Engineer: The target is a YppE family protein from Bacillus, possibly a single domain of it: MKYKELARSTELLQQYNQELGSIYDRVKQKGEPEDFFTIVKPFADKVKDEIELWEPLVLKWINQEKPKYFYKQQVENLKENITTVSVQAFFPKTGAKRFKELVRSNQYNLDSILKRINM

The starting design is a minibinder of 69 residues: MSEKQEVAIRIAKKLRKNGMSLRDVLFLFMYVASGIVDPYGEELLEEAKEILTEEEIKELFEYADALMQ

Predicted complex (target, then binder):
């Protein structure tokens, strides 16, 4: 696979996004946020760290392969959307409709990248 | 979008324009809305006080949870 590191990083972000969806369901049901210092911040930090590794890899892929309908602006949007859910999932007052829309959008875009690099 | 959400977004955008990352703005809002004790949240609040007016700080405390809607 030509883009092994991009694939690994994208798969990891996909796993984080799915975990955040599950975390939100539990946090919403119990009505209390998770402990900020021991749970929220460490999780958000590892998402941030992975996005920082991922971004130059995906931009390099875009520059080299010129995939249709996936541009630098979509990378910026995806980065912001993953960051947003990585914080909002832990807050029970987060609105479910918009949160779940973001999780689904993130899933779609990450999956699209994985499918394209496996071609 | 509610009037409370519009206020919260305006504050968040002002913080973003003045050097706070999206992640840090979201942490600050969560910190304020949840009432937790956290040294990083305290640092972000002090940074926000250098950017925001006294009225905007009051709005942050009143409407922080609206950004999560």
């Amino acid at each position: 696979m030509k883009y092994k590191e991009l694939a690994r990083s994208t798969e990891l972000l996909q796993q984080y996004n799915q975990e955040l969806g599950s975390i939100y369901d539990r946090v919403k049901q119990k009505g209390e946020p998770e402990d900020f210092f021991t749970i929220v911040k460490p999780f958000a930090d590892k998402v941030k760290d992975e996005i920082e590794l991922w971004e130059p890899l995906v931009l390099k892929w875009i520059n080299q392969e010129k995939p249709k309908y996936f541009y630098k602006q979509q990378v910026e949007n995806l980065k912001e959307n993953i960051t947003t859910v990585s914080v909002q999932a832990f807050f029970p007052k987060t609105g479910a409709k918009r949160f779940k829309e973001l999780v689904r959008s993130n899933q779609y875009n990450l999956d699209s990248i994985l499918k394209r690099i496996n071609m | 979008m509610s009037e409370k959400q519009e206020v919260a977004i305006r504050i968040a955008k002002k913080l973003r324009k003045n050097g706070m990352s999206l992640r840090d703005v979201l942490f600050l809002f969560m910190y304020v809305a949840s009432g937790i004790v956290d040294p990083y949240g305290e640092e972000l609040l002090e940074e926000a006080k250098e950017i925001l007016t006294e009225e905007e700080i009051k709005e942050l405390f009143e409407y922080a949870d609206a950004l999560m809607q």

How does it sit on the target?

Analyst: Every structure and outcome here is computed, not measured. The binder's second helix lays Leu22, Leu26 and Phe27 across a target surface that includes Phe36, Ala44, Thr83, Thr84 and Val87, while its Arg23 forms a salt bridge with target Asp45. Binder Ile36 and Asp38, in the following loop, lie against target Phe36, and Tyr40 in the third helix meets target Lys41. Near the binder's C-terminus, Met68 touches target Gln88, and Asp65 and Gln69 engage target Lys93.

Engineer: The first round is Y31L+Y40W. How does it fare?

Analyst: It ranks better and becomes the working design. Binder Tyr31 had no lasting target contact, whereas Leu31 reaches target Phe36. Trp40 keeps the contact with target Lys41 and also meets Phe36, and binder Arg16 gains a salt bridge to target Glu80. Covering the phenylalanine ring may help, but neither substitution can be credited alone.

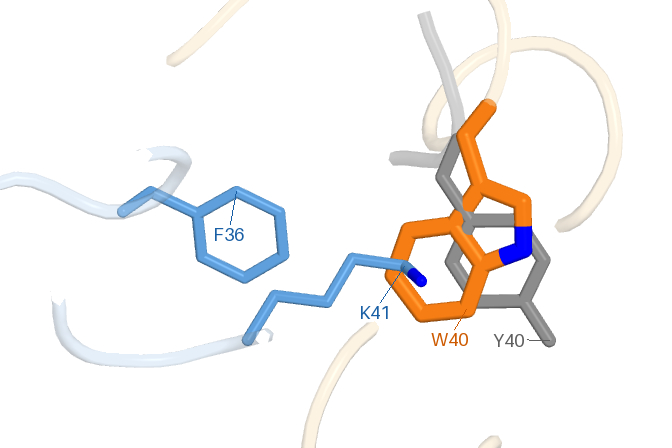
Y40W beside target Phe36 and Lys41, with the old side chain in gray, the new one in orange and target residues in blue. Here and below, any dashes link polar atoms that lie close in one sampled model; the text follows the consensus of the predictions, so the two can differ.

Engineer: What about M30G, in the second helix?

Analyst: That ranks better too, and is kept. Met30 lay against target Phe36, Val87 and Phe91, while glycine only grazes Phe91. However, binder Phe27 and Leu31 now reach Phe91, and Ile36 reaches target Pro33, although some contacts lapse, including the Arg16 salt bridge. Glycine usually costs helix stability, so I infer that removing the bulk lets its neighbours settle closer.

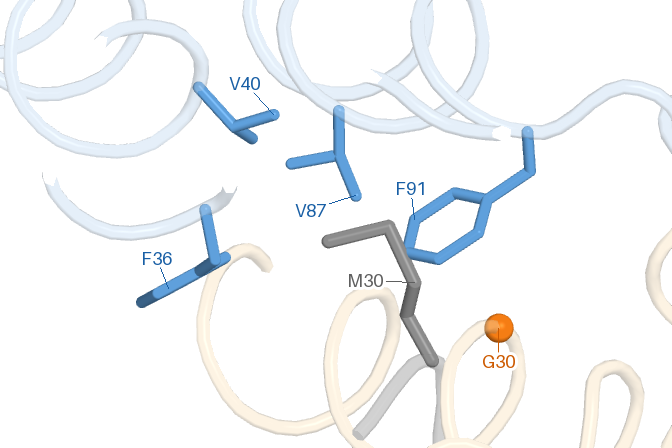
M30G with target Phe36, Val40, Val87 and Phe91.

Engineer: And A33V+L67V?

Analyst: The pair ranks far worse and is dropped. Binder Ala33 only brushed target Lys93, and Leu67 only brushed target Gln88, yet the variant has no reliable predicted placement. Valine branches close to the backbone and suits helices less well than either original residue. That might matter, but such light contacts don't explain the result.

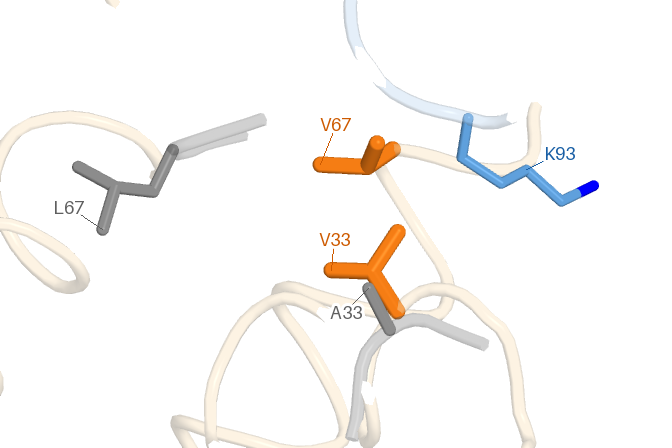
A33V+L67V with target Lys93.

Engineer: What does P39A do?

Analyst: The ranking is about the same, so proline stays. Binder Pro39, in the third helix, rests against target Phe37, and alanine gives up that contact. It apparently contributes little.

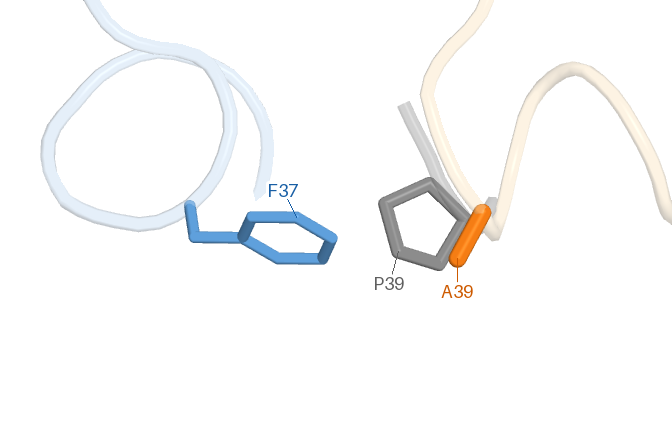
P39A with target Phe37.

Engineer: How does F27Y+G30D compare?

Analyst: Far worse, and the working design is unchanged. Binder Phe27 sat among target Phe36, Val40, Ala44, Val87 and Phe91, with Gly30 at the edge of Phe91. The variant cannot be placed with confidence. Putting a hydroxyl and a negative charge into such hydrophobic surroundings probably means shedding water without finding polar partners, though either substitution could be responsible.

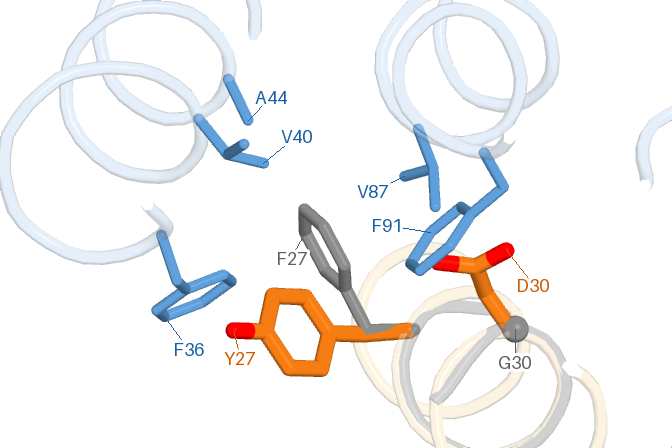
F27Y+G30D, overlaid on the earlier design's pose, with target Phe36, Val40, Ala44, Val87 and Phe91.

Engineer: Next is L26F, also in the second helix.

Analyst: It ranks far worse, so leucine stays. Like Leu26, the phenylalanine contacts target Thr84 and Val87, and it adds Gln88. But binder Leu22 loses target Thr83, and Phe27 loses target Phe91. The rigid ring seems to fit poorly, reaching farther at its neighbours' expense.

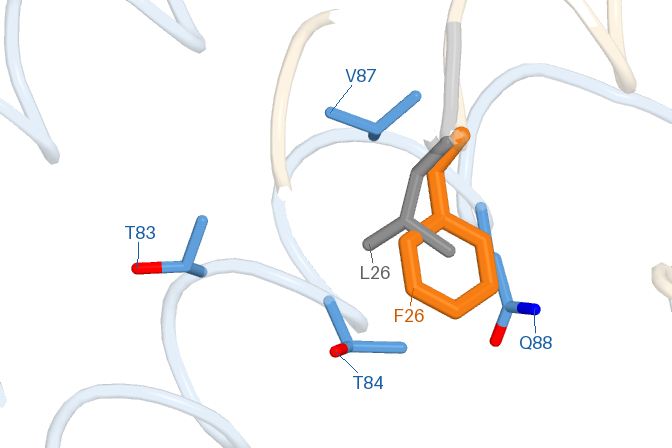
L26F with target Thr83, Thr84, Val87 and Gln88.

Engineer: Where does R23Q land?

Analyst: It ranks better and is carried forward. Binder Arg23 had its salt bridge with target Asp45, but also sat near the positive Lys41 and against Lys48 and Thr83. Gln23 hydrogen-bonds to Asp45 and to the backbone of target Ala44, and binder Trp40 regains its contact with Lys41. A neutral amide likely suits this mixed patch because it serves the aspartate without repelling the lysines.

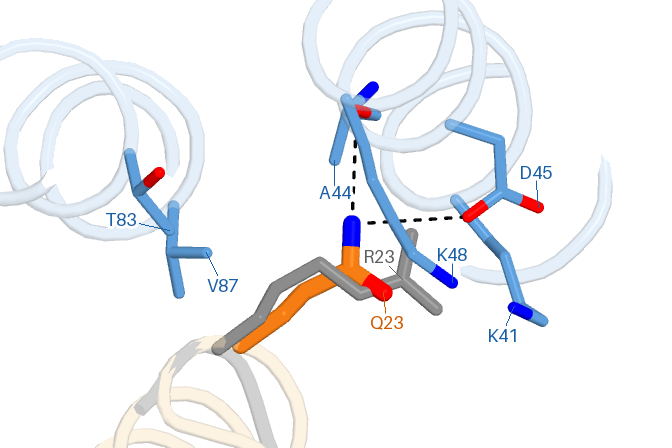
R23Q with target Lys41, Ala44, Asp45, Lys48, Thr83 and Val87.

Engineer: What happens with A33Q?

Analyst: This one ranks worse and is set aside. Gln33 presses against target Lys93 more fully than alanine did, but binder Gln69 loses its hydrogen bond to that lysine's backbone. Binder Met68 trades target Thr94 for Gln88, and Ile36 leaves target Pro33. The longer side chain may be nudging the binder's C-terminus off the target loop.

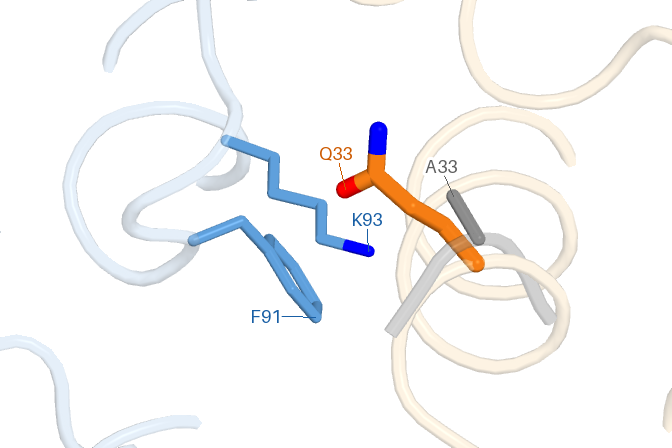
A33Q with target Phe91 and Lys93.

Engineer: And the combination I9R+M68L?

Analyst: It ranks better, giving a new working design. In the binder's fourth helix, Met68 touched target Phe91 and Thr94. Leu68 touches Lys93 and Thr94 and retains the backbone-to-backbone hydrogen bond with target Gly95. In the first helix, Ile9 had no persistent contact, and Arg9 comes near target Arg98, a like charge that would hardly be expected to help. Leucine's fit against the loop is a plausible explanation, but neither substitution is tested separately.

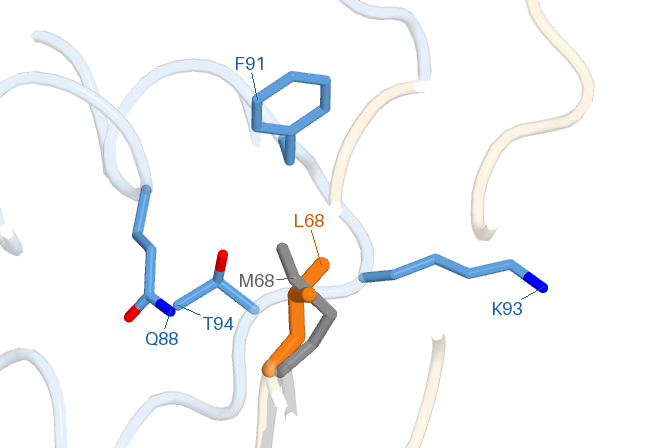
M68L with target Gln88, Phe91, Lys93 and Thr94.

Engineer: How about L22M+I36V?

Analyst: The result ranks worse, and neither is kept. Binder Met22 meets target Glu80 and Thr83 just as leucine did, while Val36 only skims the target's Pro33, which isoleucine covered. The shorter loop residue or the more flexible methionine could each loosen the fit.

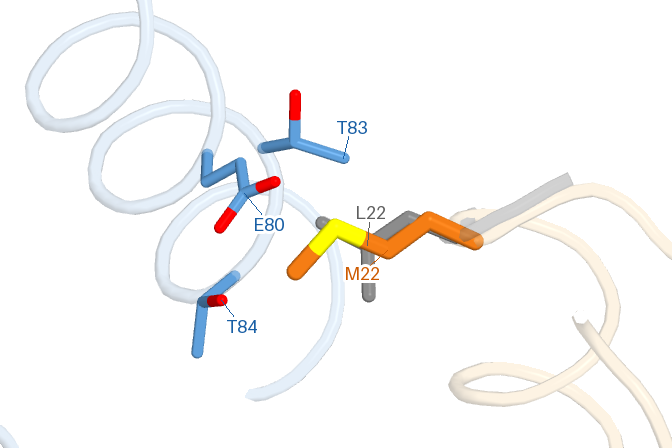
L22M with target Glu80, Thr83 and Thr84.

Engineer: Does E50K change anything?

Analyst: It ranks about level, and glutamate is retained. Neither residue at this position in the binder's third helix holds a contact with the target, which is consistent with a charge reversal making little difference.

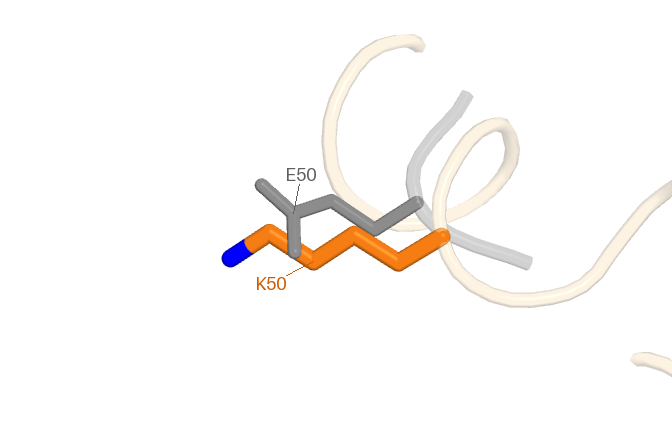
E50K, with no target residue near enough to be drawn.

Engineer: What about R16W, in the first helix?

Analyst: The design ranks far worse, so arginine remains. In the working design, binder Arg16 once again forms a salt bridge with target Glu80. Tryptophan lies against that glutamate but cannot balance its charge, and binder Trp40 also loses a contact with target Phe37. This acidic spot appears to prefer a positive partner to a large ring.

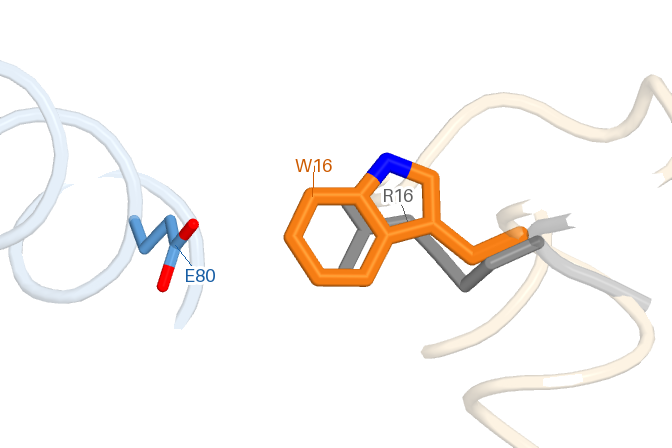
R16W with target Glu80.

Engineer: The next round is A33W.

Analyst: That ranks far worse and is discarded. At this stage the backbone of binder Ala33 hydrogen-bonds to target Lys93. Tryptophan replaces that bond with side-chain contact, while binder Leu68 loses Lys93 and Leu26 loses target Thr83. Together with the glutamine result and the unseparated valine result, this suggests that a small residue lets the target loop come close.

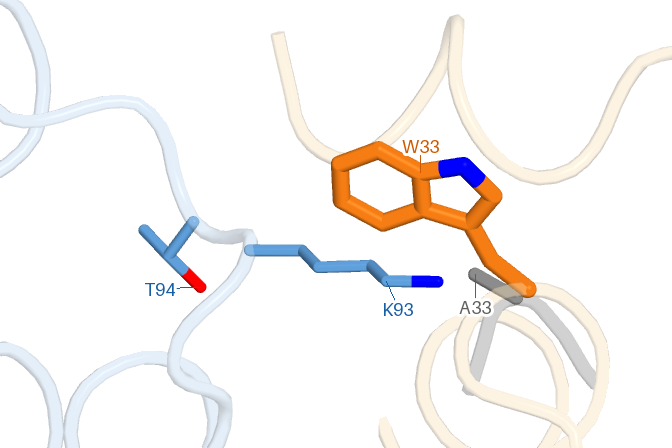
A33W with target Lys93 and Thr94.

Engineer: How does L22K do?

Analyst: Far worse, so Leu22 stays. The leucine rested against target Glu80 and Thr83, and with lysine the prediction finds no dependable arrangement for the complex. A nearby glutamate evidently doesn't guarantee that a positive charge will help. The position probably needs leucine's compact hydrophobic surface.

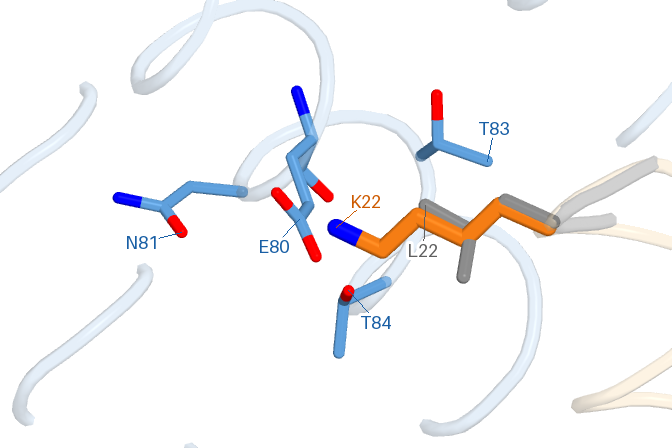
L22K, overlaid on the earlier design's pose, with target Glu80, Asn81, Thr83 and Thr84.

Engineer: And S34V+D65G?

Analyst: They rank far worse and are not adopted. Binder position 34 only grazes target Phe91 as either serine or valine, and position 65 now has no stable contact with either residue. Elsewhere, binder Phe27 and Leu31 both lose Phe91. The direct contacts explain little. Glycine in the fourth helix, or valine in the second, may disturb the binder's own shape.

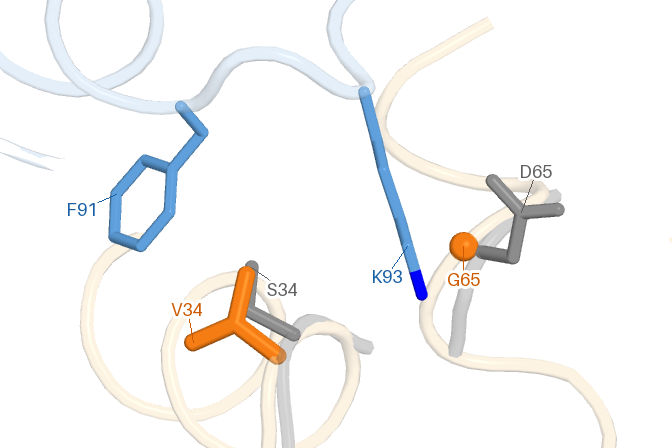
S34V+D65G with target Phe91 and Lys93.

Engineer: What comes of L26H?

Analyst: It ranks far worse, leaving leucine in place. Histidine keeps target Thr84 and Val87 and hydrogen-bonds to Gln88, but loses Thr83. Binder Arg16 also loses target Glu80, Gln23 loses Asp45, and Phe27 loses Phe91. As with phenylalanine, a flat ring here seems to unsettle the surrounding interface, and the new hydrogen bond doesn't compensate.

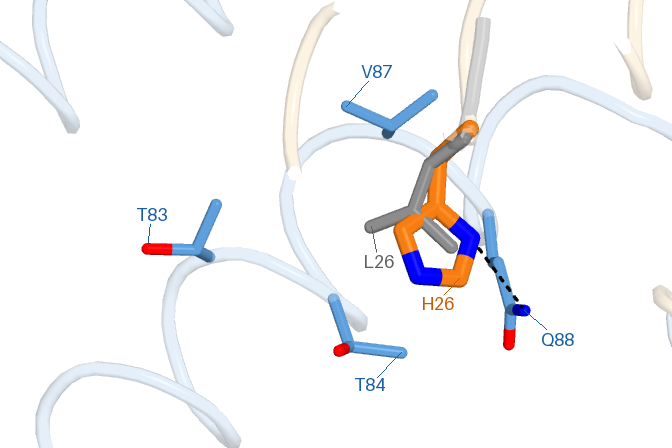
L26H with target Thr83, Thr84, Val87 and Gln88.

Engineer: What about W40Y, which restores the starting residue?

Analyst: It ranks far better and becomes the working design. Tyrosine keeps target Phe36 and Lys41 but gives up Phe37. Binder Leu26 gains target Gln88, Asp38 gains Phe36 and Leu68 gains Phe91, while Phe27 loses Val40 and both Phe27 and Leu31 leave Phe91. The smaller ring may allow better seating overall, though the contacts alone don't account for so large a gain. The first round's improvement may therefore have come from Leu31, but the surrounding sequence has changed since then.

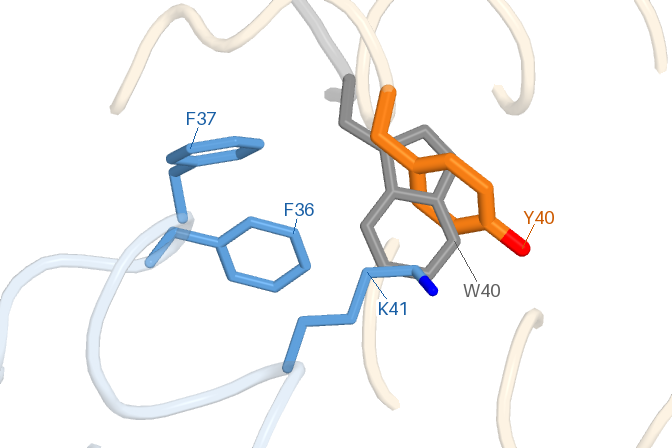
W40Y with target Phe36, Phe37 and Lys41.

Engineer: How does V37S compare?

Analyst: There is no real change in rank, and valine is kept. This binder loop position makes no sustained target contact with either residue. Target Phe91 swaps binder Leu68 for Leu31, apparently at little net cost.

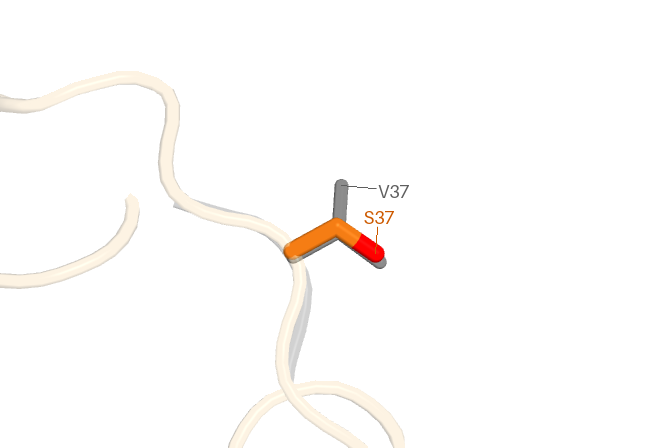
V37S, with no target residue close enough to appear.

Engineer: And L26N+D38N?

Analyst: The pair ranks far worse and is left out. Binder Leu26 covered target Thr83, Thr84, Val87 and Gln88, whereas Asn26 only brushes target Asp35 and Phe36. Binder position 38 moves from target Phe36 to the fringe of Gln88, and Ala33 loses its hydrogen bond to target Lys93. Such distant new partners imply that the binder has repositioned. Losing the leucine is a likely cause, given the other results at 26, but D38N may contribute.

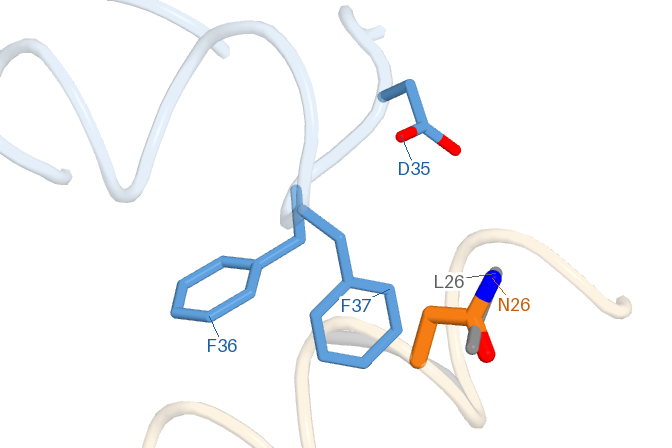
L26N, with the old binder overlaid on the new pose, alongside target Asp35, Phe36 and Phe37.

Engineer: Which design comes out best overall?

Analyst: The working design left by W40Y, which ranks far better than the start and has a confidently predicted interface. It carries I9R+R23Q+M30G+Y31L+M68L, with the original tyrosine back at position 40.

Its sequence is: MSEKQEVARRIAKKLRKNGMSLQDVLFLFGLVASGIVDPYGEELLEEAKEILTEEEIKELFEYADALLQ

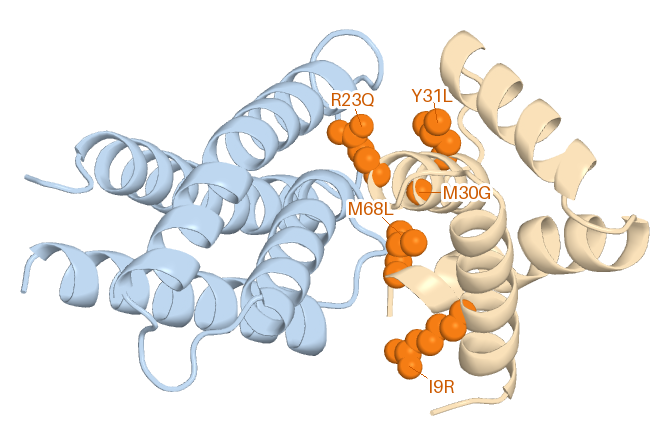
The whole final complex, with the target in pale blue, the binder in pale orange and side chains that differ from the start as orange spheres.

Engineer: So what does this target want from a binder?

Analyst: The predictions favor a closely fitted hydrophobic centre on the binder's second helix: Leu22 against target Glu80 and Thr83, Leu26 over Thr83, Thr84, Val87 and Gln88, and Phe27 among Phe36, Lys41, Ala44 and Val87. Binder Leu31, Asp38 and Tyr40 surround target Phe36, and Ile36 covers target Pro33. Small residues are preferred at binder positions 30 and 33, and tyrosine over tryptophan at 40.

Around that centre, they favor positive Arg16 opposite target Glu80 and neutral Gln23 where target Asp45 lies among lysines. At the C-terminus, binder Leu68 lies along the target loop from Phe91 to Gly95, forming a backbone hydrogen bond, and Gln69 bonds to the backbone of target Lys93.

They argue against a positive charge at binder position 22, rings at 16 or 26, and bulk at 33. Added polarity at 26, 27 or 30 also looks risky, although much of that evidence comes from paired substitutions. The changes tried at 37, 39 and 50 make little difference. Throughout, a side chain that gains contacts is predicted to help only if the rest of the interface can still sit well.